# Fitting a nanobody to a bacterial SH3 domain-containing protein

How does a binder grip a surface that mixes aromatic and aliphatic side chains with histidines, small polar residues and exposed backbone? Nonpolar groups need close cover, while any polar group buried alongside them needs a hydrogen-bond partner. That is the problem posed by this SH3 domain-containing protein from Microbacteriaceae.

The target sequence: MRRATLTHTYQSPTGSPLQLRRGDTVHVGSADHPRPGFEFVLTADGHGWVPTRHLTNDRPAAVIRFAYDTTELDATIGDRITVIVDDPHVGQSWCRTPDGREGWLPRDILG

The starting nanobody: QVQLVESGGGLVQAGGSLRLSCAASGFTSPIIAMAWYRQAPGKEREWVAAIFVKEGVTKYADSVKGRFTISRDNAKNTVYLQMNSLKPEDTAVYYCYVQSSSPYWGQGTQVTVSA

Predicted starting complex, target first:
């Protein structure tokens, strides 16, 4: 684990987060998704962005290969953040705020 | 500039129906999915239904399955929520949601279901 200070404000206006477990079935949208390394999916519990490597190759229905939490943090420039896990494949890190909230942030805004 | 215009909310008695509309305009990137969320007083915003624009696949929250239908008009970039067999528990502000390269939210339309 390491500490970082945000270099930019990040607001995540996405919908309700999903907590996907290995073996969950998801419906995968078009391959022309604008977020590199991710695919947009629909499930019985909502929608979200999931790394392609977390999905089997079957389309349009795929299975979650590795558990994934889609939660993204909102954070303000200058916030001190604990980086728990780096995911360089998609350019994100799972972080914790001082008030105990956890979720993904873009790695390029972590100082 | 992106605009989402919701309409169709109002007051209705339990067992009644309403149809919500959300007209999307000003998008420069393709729309991937459209959805409805709702937020009752004192509760967190919750997902209700979604549709993939290209594929036409729909999904629903368990609480509305069989009662609500999401649909869209490709020619108008408009998404609808047909709400049947309404219950007082459906009372909420309903928000249109559009996923393009970025997510976009409407301002919301009030739905009130009286006993």

Numbering runs sequentially along each chain and follows no antibody scheme. All structures and binding outcomes here are predicted, and none is measured. Each design is built from, and compared with, the best so far, called the incumbent. Substitutions are always in the binder.

## F to G at position 52, V to Y at position 57

What happens when CDR2 loses one ring and gains another? The design is a far poorer predicted binder. F52 originally lies across target H27, V28, G29, F40, V41 and L42, while V57 touches target H27. The variant cannot be placed reliably. Glycine probably leaves that broad patch uncovered, though the two substitutions are not separated.

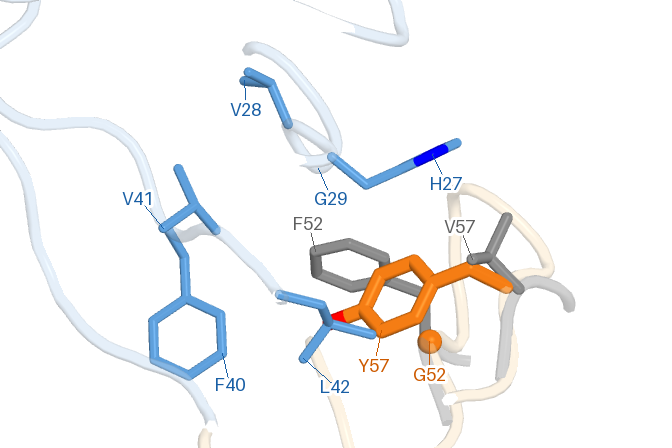
F to G at position 52 and V to Y at position 57, overlaid on the earlier pose near target H27, F40 and L42, with old side chains gray, new ones orange and target residues blue. Throughout, dashed lines are the polar contacts of just the one model drawn; the discussion ignores those that don't recur across predictions.

## S to M at position 101

Does a longer, nonpolar side chain matter here in CDR3? The substitution is computed to be about neutral, so serine stays. Both residues touch target P34, and binder Q99 loses contact with target W49. Methionine's extra length finds no new partner.

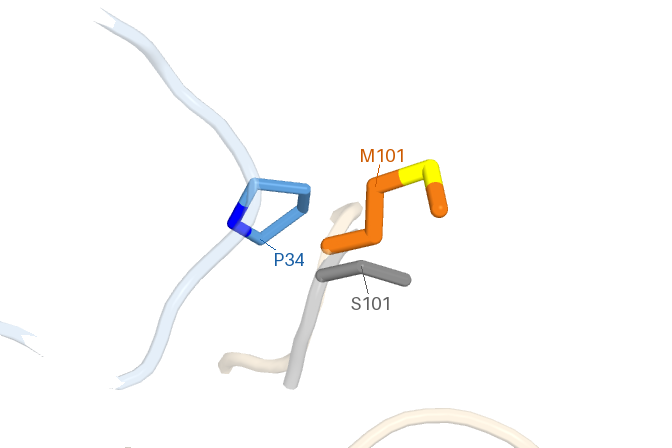
S to M at position 101, beside target P34.

## F to E at position 52, E to D at position 55

How does CDR2 fare with acids at both positions? The pair is computed to be strongly unfavorable. F52 had covered the patch around target F40, and E55 had touched target G29 and hydrogen-bonded to the backbone of target S30. No dependable binding geometry remains. Burying a carboxylate against nonpolar groups is costly, which makes E52 the likelier cause.

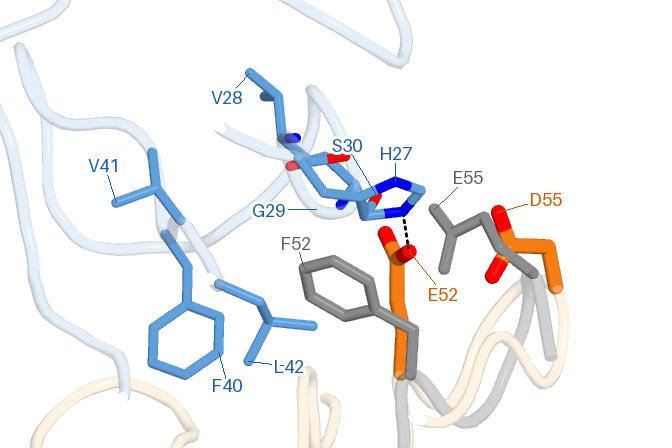
F to E at position 52 and E to D at position 55, near target H27, S30, F40 and L42.

## V to Y at position 57, P to G at position 103

What follows from enlarging a CDR2 residue while paring back one in CDR3? The result is a better predicted binder and the new incumbent. Valine reached only target H27, whereas tyrosine also covers target L42. P103 had rested against target P13 and T14, and glycine merely grazes P13. The wider cover by Y57 may explain the gain, but added flexibility in CDR3 could contribute. Since Y57 is tolerated here, G52 looks responsible for the first design's outcome.

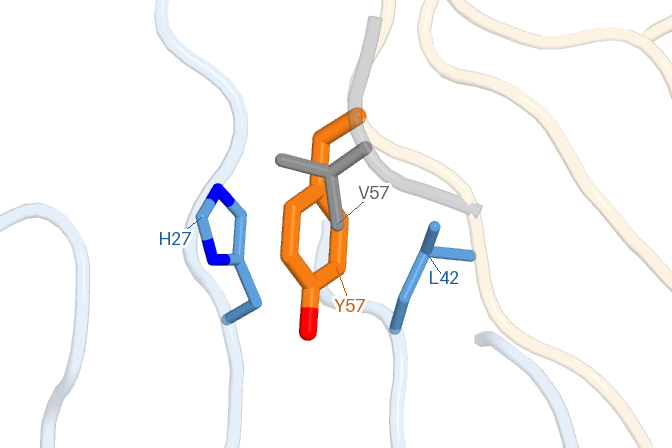
V to Y at position 57, with target H27 and L42.

## I to K at position 32, F to N at position 52

What do polar replacements do in CDR1 and CDR2? Together they make a much poorer predicted binder. In the incumbent, I32 meets target A31, H33, F40 and W49, and F52 also leans on target F40. The variant has no trustworthy placement. Both substitutions put groups that prefer water near the target's aromatic rings, so either could be responsible.

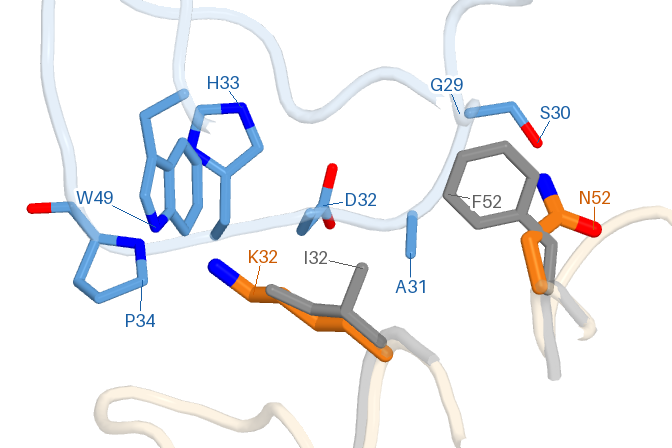
I to K at position 32 and F to N at position 52, overlaid on the earlier pose near target G29, A31, H33 and W49.

## E to D at position 55

What does shortening this CDR2 acid do by itself? It is computed to be unfavorable. Glutamate hydrogen-bonds to the backbone and side chain of target S30. Aspartate bonds to target H27 instead, and binder K54 loses contact with target A31. In this setting, the new bond apparently does not repay the lost hold on the loop.

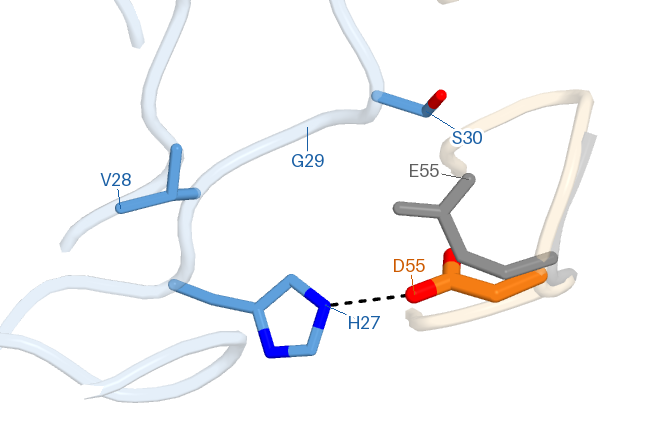
E to D at position 55, beside target H27 through S30.

## F to V at position 52, Y to W at position 97

How do a smaller hydrophobe in CDR2 and a larger ring in CDR3 combine? This design is a far poorer predicted binder. Its parent has F52 spanning the target's strands, and Y97 lying against target T14, G15 and H47 while hydrogen-bonding to the backbone of P13 and G15. The variant's placement is uncertain. Valine may cover too little, and tryptophan lacks tyrosine's hydroxyl, but their effects cannot be separated.

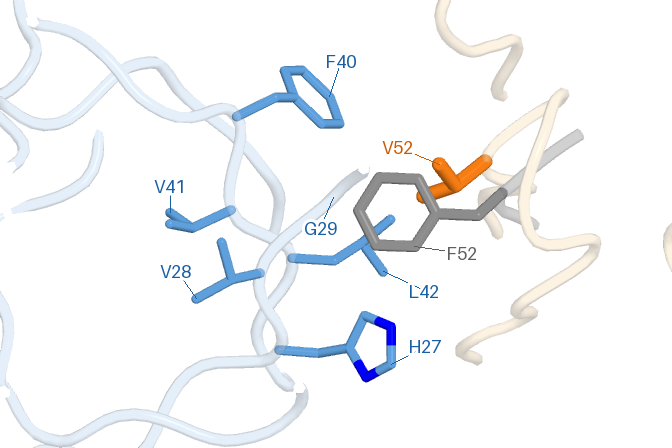
F to V at position 52, facing target H27, F40, V41 and L42.

## Y to N at position 97

How does a small amide compare with tyrosine? The exchange is computed to be strongly unfavorable. Asparagine only brushes target P13 and H47, giving up tyrosine's backbone bonds. Binder Q99 picks up contacts with both residues, but framework Y37 loses its hold on target G15 and the backbone of S16. The ring thus seems to support neighboring contacts as well as its own.

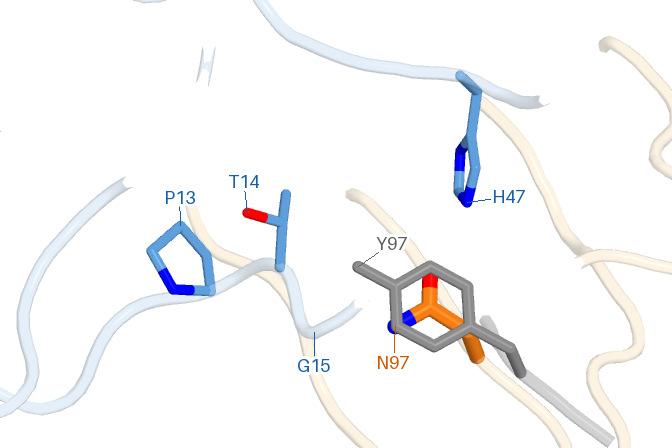
Y to N at position 97, with target P13, T14, G15 and H47.

## Y to D at position 97

What about an acid of similar size? Aspartate gives a poorer predicted binder, though the drop is smaller than with asparagine. It hydrogen-bonds to target H47, which may soften the loss of tyrosine's packing and backbone bonds. Binder Y37 again loses its bond to target S16, and binder I32 and Q99 part from target W49.

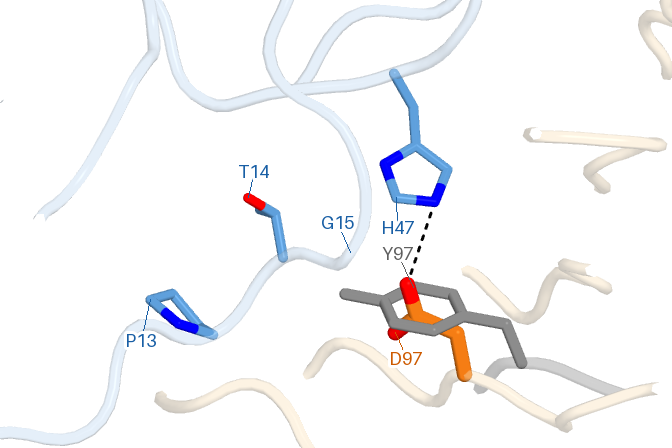
Y to D at position 97, with target P13, T14, G15 and H47.

## Y to P at position 57, Y to W at position 97

What comes of exchanging both tyrosines for other rings? The combination is computed to be highly unfavorable. P57 keeps target H27 but misses L42. W97 lies against target F40 and H47 without bonding to the backbone of P13 or G15. Binder E55 also loses its bonds to target S30, perhaps because proline distorts CDR2. Neither substitution can be blamed alone.

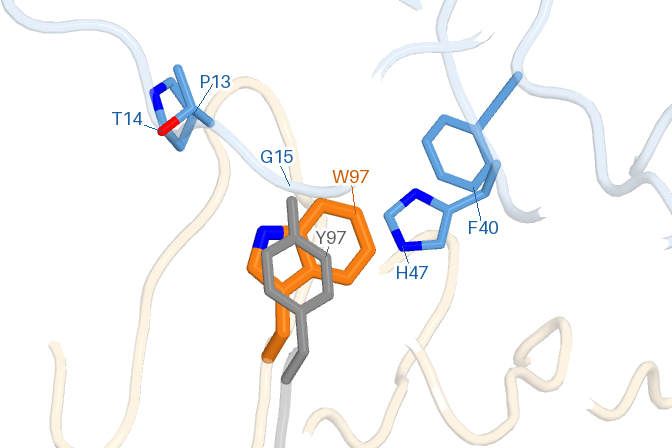
Y to W at position 97, among target P13, T14, G15, F40 and H47.

## T to A at position 58, Q to G at position 99

What is the effect of trimming side chains in CDR2 and CDR3? The pair is computed to be favorable, and this design becomes the incumbent. T58 had no lasting target contact, and alanine just skims target L42. Q99 lay against target F40 and W49, which glycine scarcely reaches. Binder S29 and P30 now meet target P34, while Y97 loses packing with target T14 and G15. Less bulk may let CDR1 settle closer, although the contacts do not show which substitution matters.

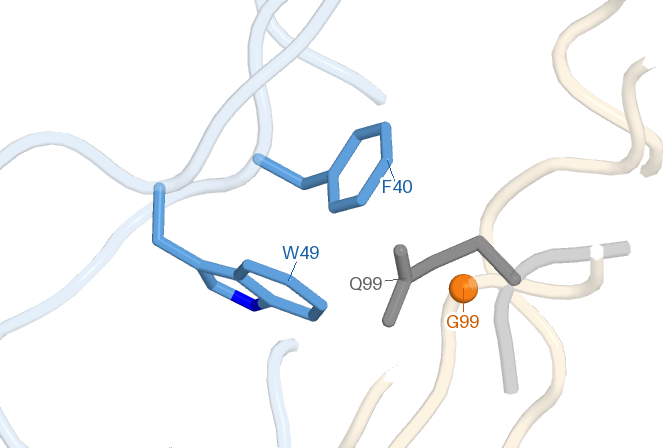
Q to G at position 99, beside target F40 and W49.

## E to Y at position 55, A to V at position 58

How does CDR2 respond to more bulk at these positions? It yields a much poorer predicted binder. E55 had bonded to target S30, and A58 lay at the fringe of target L42. The variant finds no convincing fit. Loss of the acid or crowding by either larger residue could account for this.

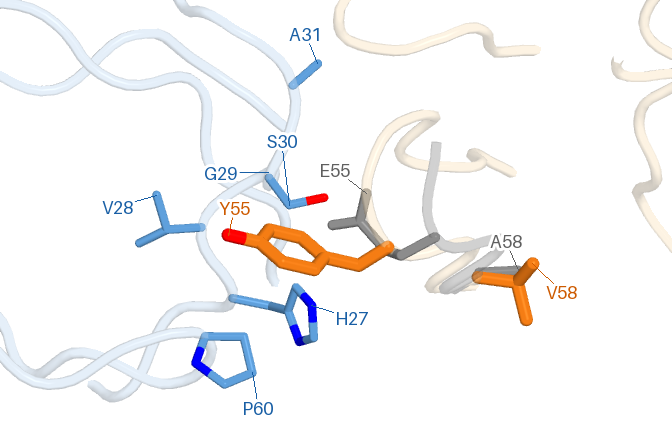
E to Y at position 55 and A to V at position 58, overlaid on the earlier pose near target H27, S30 and P60.

## F to Y at position 52

What difference does a hydroxyl make? The substitution is computed to be unfavorable. Tyrosine keeps most of phenylalanine's contacts and adds hydrogen bonds to the backbone of target H27, G29, F40 and L42, but loses target V41. Binder I32 also leaves target H33. Stripping water from the hydroxyl and making room for it may cost more than those bonds return.

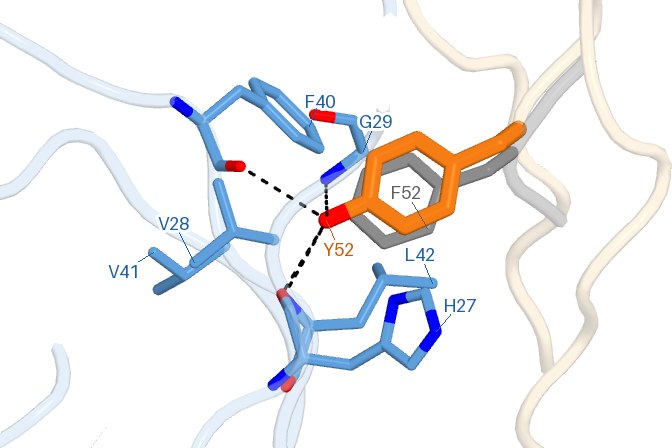
F to Y at position 52, among target H27, V28, G29, F40, V41 and L42.

## E to S at position 55, Y to V at position 57

What happens when both CDR2 side chains shrink? The design is a far poorer predicted binder. E55 had bonded to target S30 and Y57 had covered target H27 and L42, but neither replacement holds a lasting contact. The nanobody sits differently, and CDR1 loses target H33 and P34. The larger residues probably help fix its orientation together.

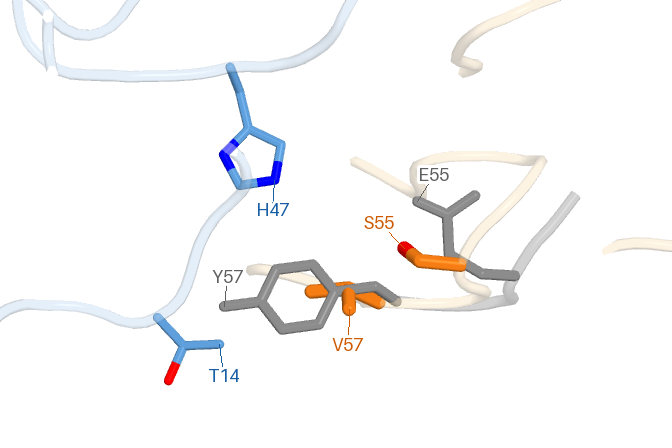
E to S at position 55 and Y to V at position 57, with the old binder overlaid on the new pose and target T14 and H47 drawn.

## E to D at position 55, with A58 and G99 present

How does the shorter acid fare in this incumbent? Here it is computed to be favorable, and it is carried forward. Aspartate again trades the bonds to target S30 for one to H27, but now also rests against target G29. Binder I32 gains target S30 and D32 while losing H33, and binder S29 leaves target P34. The two backgrounds differ only at positions 58 and 99, so those substitutions seem to permit a fit that suits aspartate.

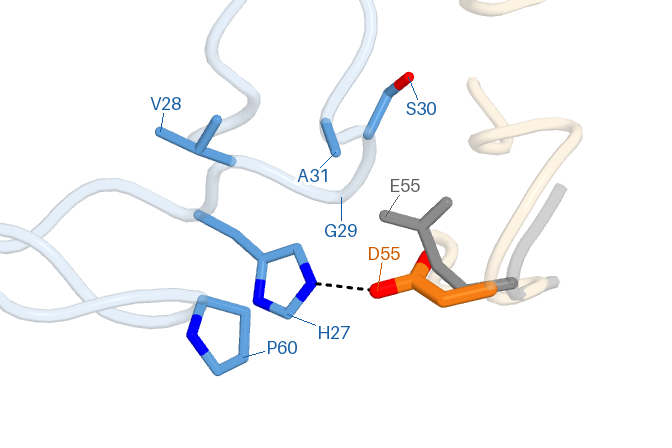
E to D at position 55, near target H27, G29, S30 and P60.

## A to T at position 33, K to D at position 54

What do a branched CDR1 residue and a CDR2 charge reversal bring? They are computed to be strongly unfavorable. Threonine touches target F40 as alanine did, and D54 meets target S30, which lysine hardly reached. However, binder P30, I32 and D55 lose target P34, D32 and G29, respectively. Crowding at position 33 or repulsion between the adjacent binder acids could be responsible.

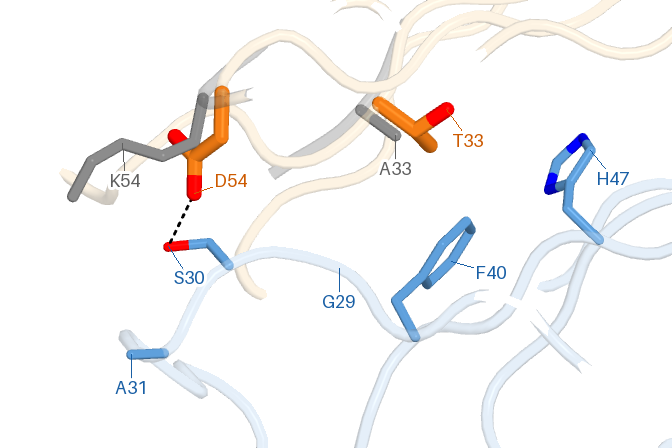
A to T at position 33 and K to D at position 54, near target G29, S30, F40 and H47.

## What this target wants from a binder

The overall best design carries D55, Y57, A58, G99 and G103. It is a far better predicted binder than the starting nanobody, and its interface is modelled with confidence.

Its sequence: QVQLVESGGGLVQAGGSLRLSCAASGFTSPIIAMAWYRQAPGKEREWVAAIFVKDGYAKYADSVKGRFTISRDNAKNTVYLQMNSLKPEDTAVYYCYVGSSSGYWGQGTQVTVSA

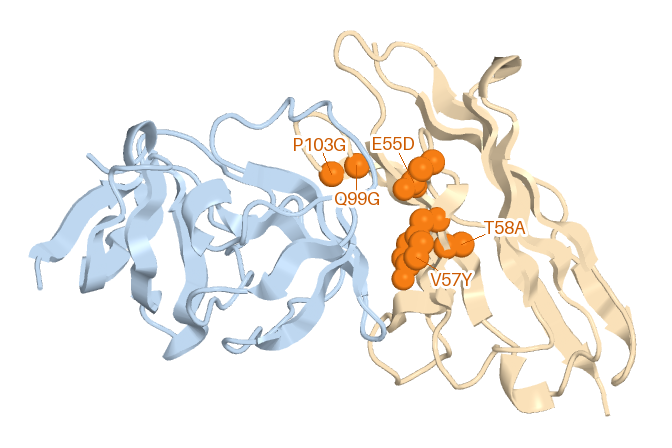
The final complex, with the target pale blue, the binder pale orange and side chains that differ from the start as orange spheres.

The predictions favor an aromatic core. Position 52 suits phenylalanine over the patch around target V28, F40 and L42. Position 57 suits a tyrosine spanning target H27 and L42. Position 97 suits a tyrosine that lies against target F40 and H47 and bonds to the backbone of P13.

Around that core, binder P30, I32 and A33 give nonpolar cover to target P34 and F40. Framework Y37 bonds to target S16 and H47, W47 covers target A44 through G46, and W105 meets target G15, though these framework positions are untested. Position 55 favors an acid whose best length depends on its surroundings. Small residues at positions 58, 99 and 103 appear in the favored designs, but only as parts of paired substitutions.

The predictions argue against shrinking or adding polarity to position 52, replacing Y97 with a small polar residue, and combining T33 with D54. They also caution that added hydrogen bonds need not improve a design, and that a substitution's value can reverse when other positions change.